# Reading the interface between a nanobody and a DUF4440 protein

The starting design was a 119-residue nanobody against a DUF4440 domain-containing protein from the Rhodococcus erythropolis group. All structures and binding effects here were predicted, not measured, and may be mistaken.

Target sequence: MTHARTPADLHRLFGGALERRDLEALISLFDDEAVLDMGGELVSGQDNLRDALSAYLALDLTMEISTRSVHESGGIALLAAEWKSAPRTNPSLISEGVSVEVARRQPDGRWLFLVDVPSFGAN

Starting nanobody: QVQLVESGGGLVQAGGSLRLSCAASGYIGDILQMGWYRQAPGKERELVAGIYLAVNLGYYADSVKGRFTISRDNAKNTVYLQMNSLKPEDTAVYYCAANEEYYGEPDYWGQGTQVTVSS

Modelled complex:
């Protein structure tokens, strides 16, 4: 089972899918209506999201992600995580930041990302 | 052939801010990363910050994290380095650089722009 049963599962599953370079697993974590803030460029729609996530996979990055907080009310959760990544071929080129996400629970009980801001508060 | 032209250098007091720009022109379609290096007198050129152009993901040297921010404009052929909370040790010639691969030495360099931070 590769579905998020709690909001925090989303961070773990995302990190795992990125490490495996599994695009379909990454896509499966996002709500059909999801919006991704890709460094100040908003990405929406499944085709556009697939293109953006595919570009991330092309970097072949490692991912360390640690959930900082989860605030849940009803079927909505606000998540924050600290993350660090680097190319496998050059681990000294470290990227890091704090992500903030809104997740929404589905009728079948799965949690999906609805809004994803990977570099929250960055200029 | 790719040409990189820096601008925005100058003299500023410690604690101040500067914004460097790097405009890229020529055969830029194969560029995967752009970034900034700096060289202080008597020291080797060192990485300051870089950005993966396909995903707008920045990376930084430890000495500038939290103070410097790399970004690009909507045209995607100009890269900026916002330098805040400047210290005298940030004094250097700053060079724009571009790579056609995700690692290794930059393939192209700009002419450099002087940044001087007075105490």
């Amino acid at each position: 089972m590769t579905h998020a049963r709690t909001p925090a599962d989303l961070h773990r599953l995302f990190g795992g899918a990125l490490e495996r370079r599994d695009l379909e697993a990454l896509i499966s974590l996002f709500d059909d209506e999801a919006v991704l803030d890709m460094g100040g460029e908003l990405v929406s729609g499944q085709d556009n999201l697939r293109d953006a996530l595919s570009a991330y996979l092309a970097l072949d990055l490692t991912m360390e992600i640690s959930t900082r907080s989860v605030h849940e009310s009803g079927g909505i959760a606000l998540l924050a995580a600290e993350w660090k990544s680097a190319p496998r071929t050059n681990p000294s080129l470290i990227s890091e930041g704090v992500s903030v996400e809104v997740a929404r629970r589905q009728p079948d009980g799965r949690w999906l990302f609805l809004v994803d801001v990977p570099s929250f508060g960055a200029n | 052939q790719v040409q990189l032209v820096e601008s925005g250098g100058g003299l500023v007091q410690a604690g101040g801010s500067l914004r460097l720009s790097c405009a890229a022109s020529g055969y830029i379609g194969d560029i995967l990363q752009m970034g900034w290096y700096r060289q202080a007198p008597g020291k080797e050129r060192e990485l300051v910050a870089g950005i993966y152009l396909a995903v707008n993901l920045g990376y930084y040297a430890d000495s500038v994290k939290g103070r410097f921010t790399i970004s690009r404009d909507n045209a995607k052929n100009t890269v900026y380095l916002q330098m805040n909370s400047l210290k005298p040790e940030d004094t250097a010639v700053y060079y724009c650089a571009a790579n056609e691969e995700y690692y290794g030495e930059p393939d192209y360099w700009g002419q450099g722009t002087q940044v001087t931070v007075s105490s």

Residues are numbered sequentially along each chain, without antibody conventions.

The nanobody sat mainly on its CDR2 loop. Val55 lay against target Met38, Ala55 and Tyr56, Leu57 against Trp83 and Ser95, and Tyr59 against Leu93, while the Gly58 backbone hydrogen-bonded to Ser95. Tyr52 shared target Leu59 with Tyr102 of CDR3. From the framework, Lys65 formed a salt bridge with target Glu96, and Thr69 met Asn123.

Each mutant was built on and compared with the template, meaning the best design so far.

## 1. N56G and E101S

Together, N56G and E101S were expected to help binding. In CDR2, Asn56 had grazed target Met38, Gly39 and Glu41, whereas glycine brushed only Gly39. Framework Arg72 now hydrogen-bonded to the Met38 and Gly39 backbone and rested against Glu41, perhaps because removing the asparagine made room. Position 101 in CDR3 had no lasting contact either way. This mutant became the template.

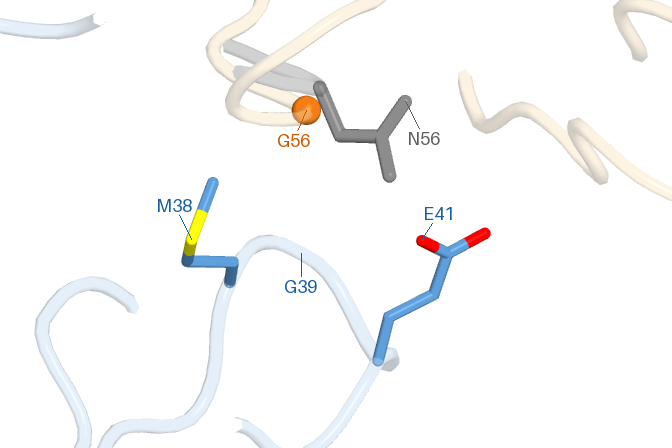
N56G near target Met38, Gly39 and Glu41, with the old side chain gray, the new one orange and target residues blue. These views use one predicted model apiece and draw its polar contacts as dashes; the text follows the consensus of the predictions, so the two can differ.

## 2. Q33M and A54I

Q33M with A54I was expected to help, and both were kept. In CDR1, Met33 skimmed target Leu93, where glutamine had made no stable contact. In CDR2, Ile54 touched target Met38 and Ala55 as lightly as alanine had. Extra nonpolar surface may suit these greasy patches, but neither change could be credited alone.

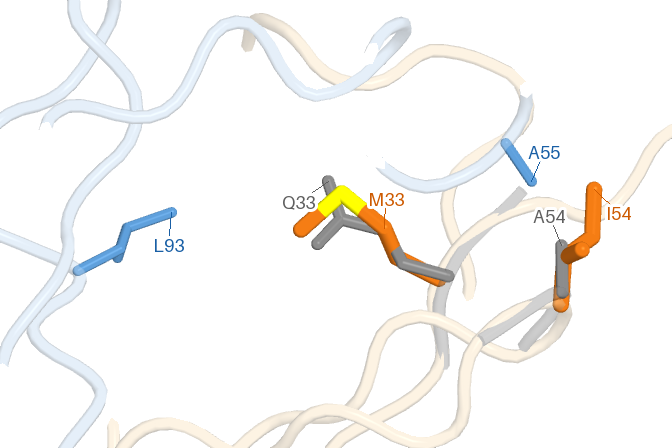
A54I and Q33M with target Ala55 and Leu93.

## 3. V55L and L57A

The pairing of V55L and L57A was expected to hurt badly, and the complex could not be modelled reliably. Val55 had fitted against target Met38, Ala55 and Tyr56, and Leu57 against Trp83 and Ser95. Leucine may have crowded the first site, or alanine left the second underfilled.

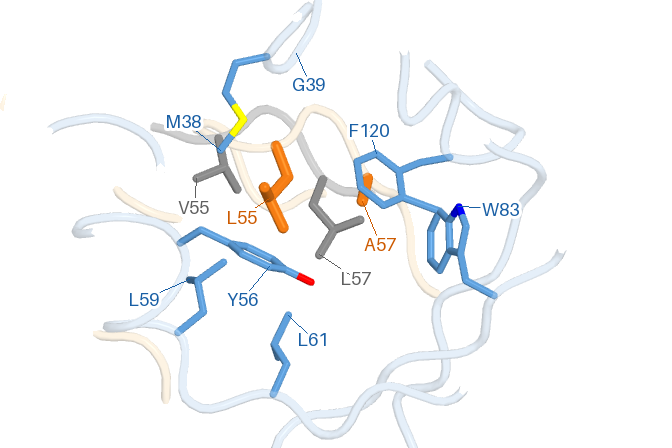
V55L and L57A among target Met38, Tyr56, Leu59 and Trp83.

## 4. D30S and N99S

D30S and N99S were expected to make little difference. Neither CDR1 position 30 nor CDR3 position 99 engaged the target steadily, before or after. The template stayed.

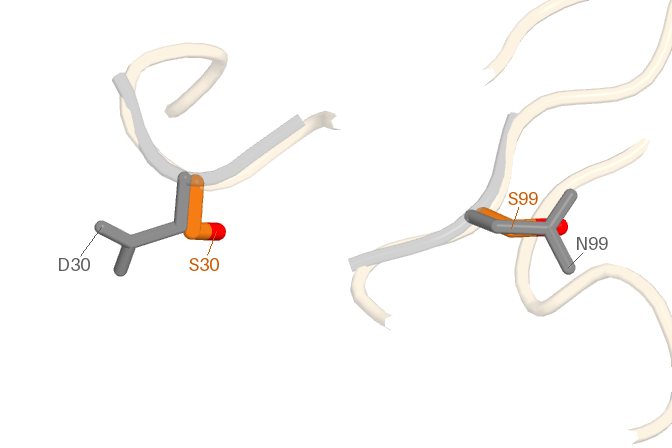
D30S and N99S, with no target residue close enough to draw.

## 5. I31L and N99S

Combining I31L with N99S was expected to leave binding much the same. Leucine at CDR1 position 31, like isoleucine, found no regular partner on the target, nor did Ser99. Neither change was kept.

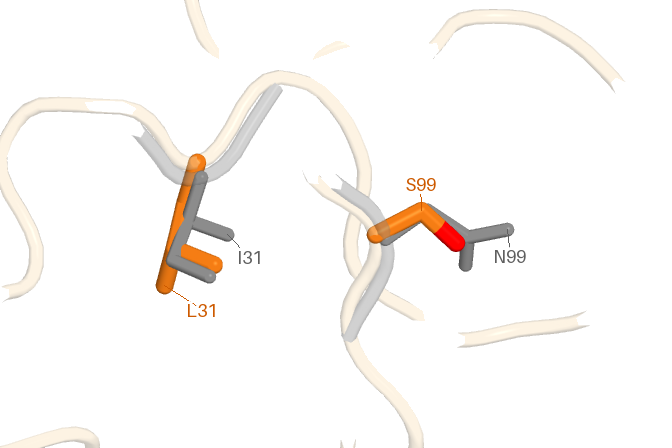
I31L and N99S, with no target residue near enough to show.

## 6. I54V and Y103N

I54V plus Y103N was expected to have little effect. Valine preserved the light touch of Ile54 on target Met38 and Ala55. In CDR3, Asn103 hydrogen-bonded to target Thr89, which tyrosine had only grazed. That bond brought no net gain, possibly because an exposed polar group gives up water to form one. The template was unchanged.

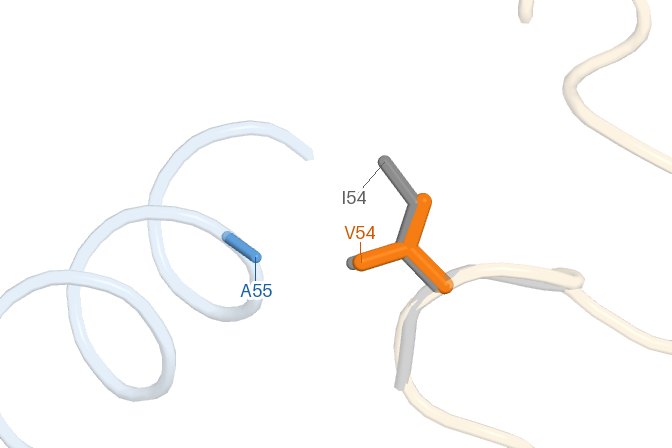
I54V beside target Ala55.

## 7. I54L and G58F

I54L and G58F were expected to hurt severely. Leu54 still brushed target Met38 and Ala55, and Phe58 kept the backbone hydrogen bond to Ser95. However, nanobody Arg72 lost its bond to the Met38 backbone and a salt bridge it made with Glu41 in the template. A bulky ring replacing glycine may have shifted how CDR2 sat.

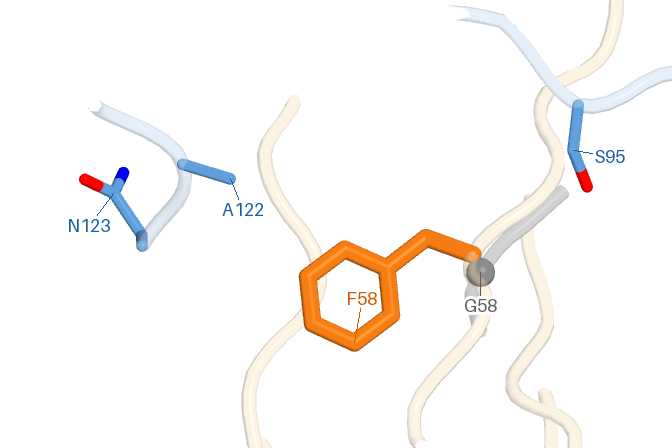
G58F near target Ser95, Ala122 and Asn123.

## 8. V55F and G56P

V55F with G56P was expected to hurt greatly. Phe55 retained target Met38 and Tyr56 but lost Ala55, while Pro56 pressed against Met38 and Gly39. Although nanobody Lys65 gained packing with Glu96, Arg72 lost its hydrogen bonds to the Met38 and Gly39 backbone and its Glu41 salt bridge. Proline plausibly intruded where arginine needed space.

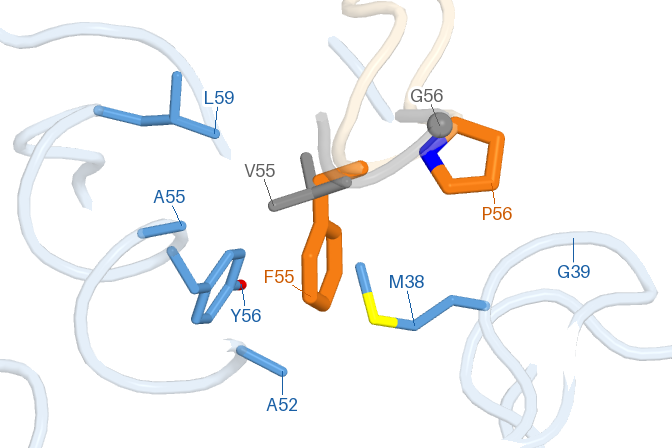
V55F and G56P with target Met38, Gly39, Ala55 and Tyr56.

## 9. G56R and Y59K

Introducing G56R and Y59K was expected to hurt considerably, and left the binding arrangement uncertain. Gly56 had lain close to target Gly39, and Tyr59 had covered Leu93. Arginine may have been too large for the former spot, and charged lysine a poor cover for the latter.

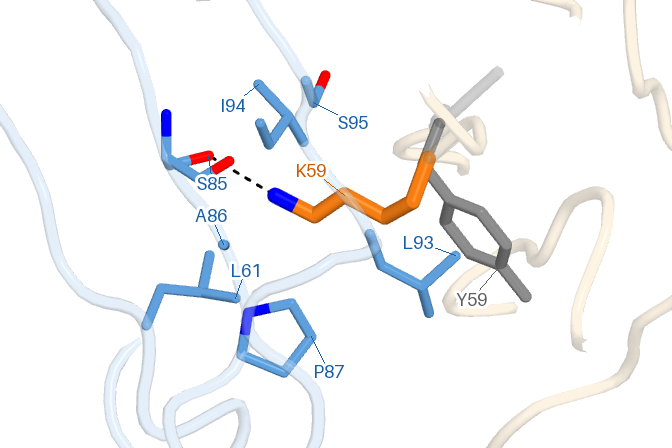
Y59K near target Pro87, Leu93, Ile94 and Ser95.

## 10. Y52I and G58T

Y52I and G58T were expected to hurt badly, with no dependable placement for the nanobody. Tyr52 had leaned on target Leu59, and the Gly58 backbone had bonded to Ser95. Threonine, like phenylalanine earlier, added a side chain where perhaps none fitted, though losing the ring at 52 could also have mattered.

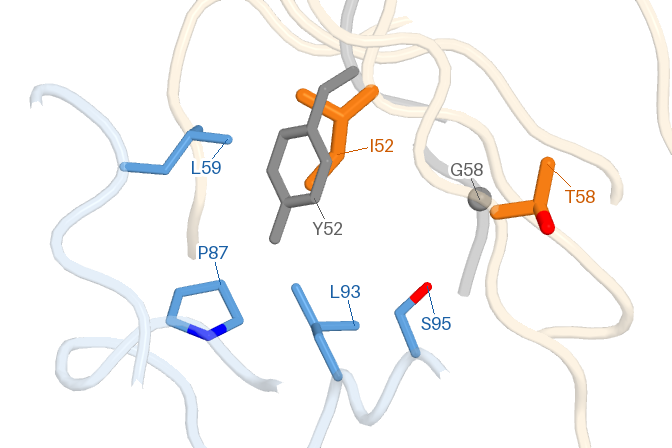
Y52I and G58T with target Leu59, Pro87, Leu93 and Ser95.

## 11. Y52F and Y102L

Together, Y52F and Y102L were expected to hurt substantially. Both positions still met target Leu59. Phe52 also reached Pro87 and Leu93, the Leu102 backbone hydrogen-bonded to Asn90, and nanobody Lys65 gained packing with Glu96. These contacts did not explain the decline.

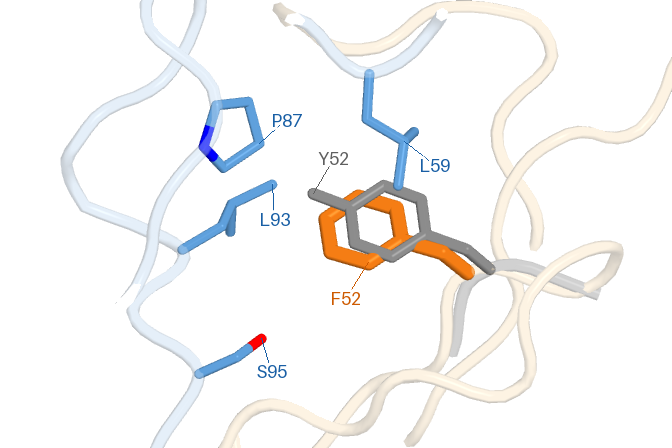
Y52F among target Leu59, Pro87, Leu93 and Ser95.

## 12. I54G and Y59M

I54G plus Y59M was expected to hurt severely. Gly54 grazed target Met38 but lost Ala55. Met59 spread beyond Leu93 to Pro87, Ile94 and Ser95, while framework Leu47 met Leu93 and Lys65 settled against Glu96. Broader contact thus did not mean a better design; glycine may have loosened CDR2, or flexible methionine poorly replaced a rigid ring.

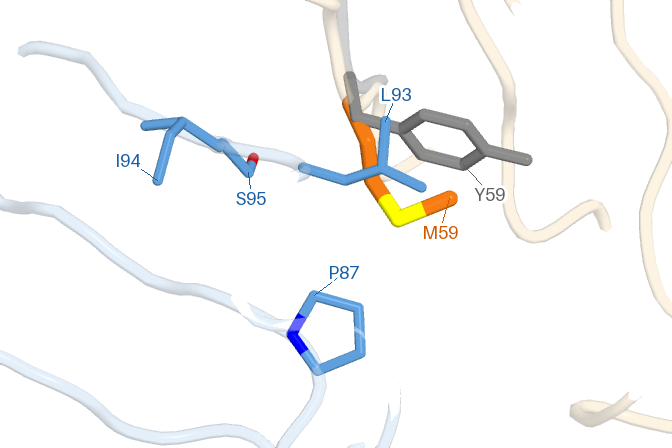
Y59M with target Pro87, Leu93, Ile94 and Ser95.

## 13. I28T and G104S

I28T and G104S were expected to help. Neither CDR1 position 28 nor CDR3 position 104 held the target, before or after. Nanobody Tyr103, however, now hydrogen-bonded to the target Leu59 backbone and lay against Pro87 and Asn90. Replacing the neighboring glycine may have steadied CDR3, although the changes were not tested separately. This mutant became the template.

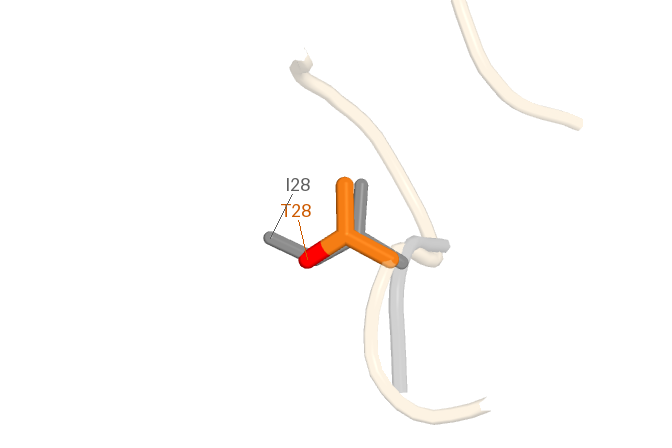
I28T, with no target residue close enough to draw.

## 14. L57G and Y103E

L57G with Y103E was expected to hurt greatly, and no trustworthy complex emerged. Glycine removed the side chain facing target Trp83 and Ser95. Glutamate replaced a ring that bonded to the Leu59 backbone and contacted Pro87, Asn90 and Leu93, probably putting charge against largely nonpolar surface.

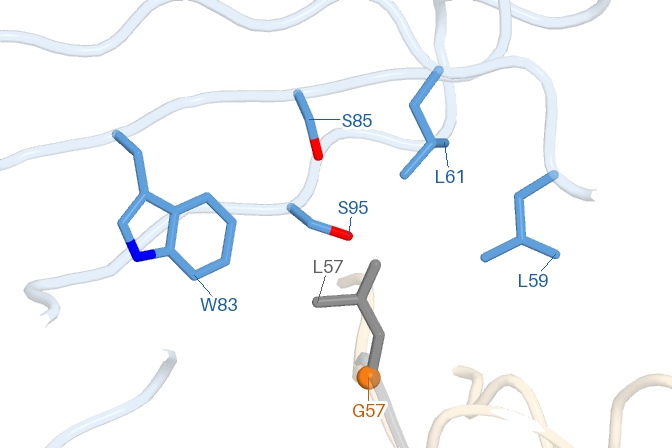
L57G, laid onto the template's pose, near target Leu61, Trp83 and Ser95.

## 15. Y52R and Y102I

The combination of Y52R and Y102I was expected to hurt badly, leaving the nanobody's position unresolved. Both tyrosines had rested on target Leu59. As in mutant 11, replacing them together fared poorly, suggesting that at least one was needed there.

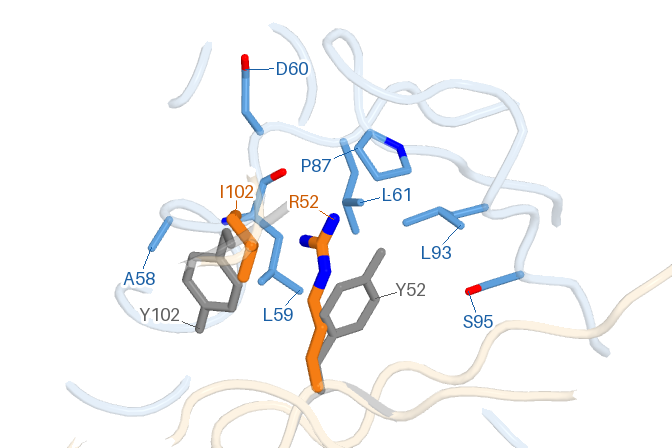
Y52R and Y102I, laid onto the template's pose, near target Ala58, Leu59 and Pro87.

## 16. I54L and L57W

I54L and L57W were expected to hurt. Leu54, like Ile54, lay against target Ala55. Trp57 kept Trp83 and traded Ser95 for Tyr56, Leu61 and Met63, while nanobody Val55 gained Leu59 and Tyr102 gained Ala58. But framework Tyr60 lost its backbone hydrogen bond with target Ile94, and Arg72 lost its packing and salt bridge with Glu41. The larger ring may have levered those framework contacts apart.

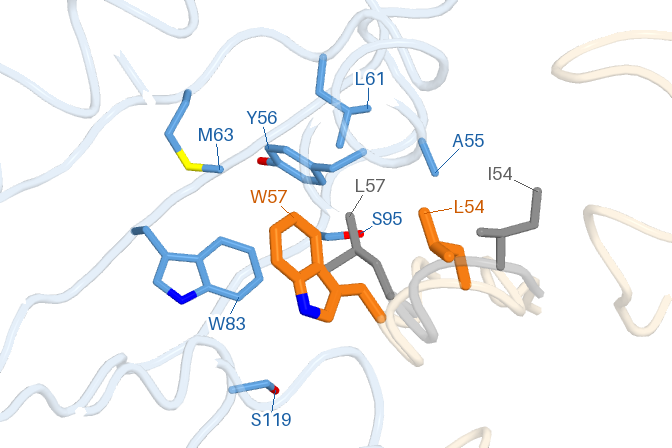
L57W and I54L with target Ala55, Tyr56, Leu61, Met63 and Trp83.

## What this target wants from a binder

Mutant 13 was the best overall, carrying I28T, Q33M, A54I, N56G, E101S and G104S. It was expected to bind far better than the start, with a confidently modelled interface.

Final nanobody: QVQLVESGGGLVQAGGSLRLSCAASGYTGDILMMGWYRQAPGKERELVAGIYLIVGLGYYADSVKGRFTISRDNAKNTVYLQMNSLKPEDTAVYYCAANESYYSEPDYWGQGTQVTVSS

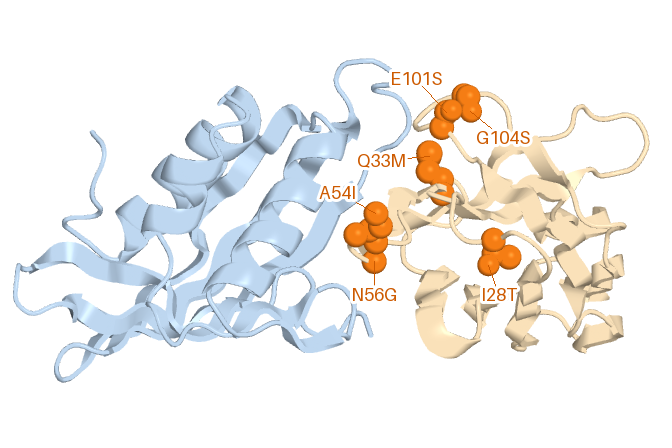
The final complex, with the target pale blue, the nanobody pale orange and side chains that differ from the start as orange spheres.

Since changes came in pairs, single-position preferences remain inferences. The predictions favored moderately sized nonpolar side chains in CDR2: isoleucine or valine at 54 beside target Ala55, Val55 against Met38, Ala55 and Tyr56, and Leu57 against Trp83. They favored tyrosines at 52 and 102 on target Leu59, at 59 on Leu93, and at 103 across Pro87, Asn90 and Leu93.

Polar contacts framed this core. Nanobody Gly58 and Tyr60 used their backbones to bond with target Ser95 and Ile94, Lys65 paired with Glu96, and Arg72 held Glu41 and the Met38 and Gly39 backbone.

The predictions favored glycine at 56 and 58, and disfavored mutants that enlarged 55, shrank or enlarged 57, or put charge in place of the contacting tyrosines. Above all, they favored keeping Arg72 engaged: new contacts elsewhere never made up for loosening its hold.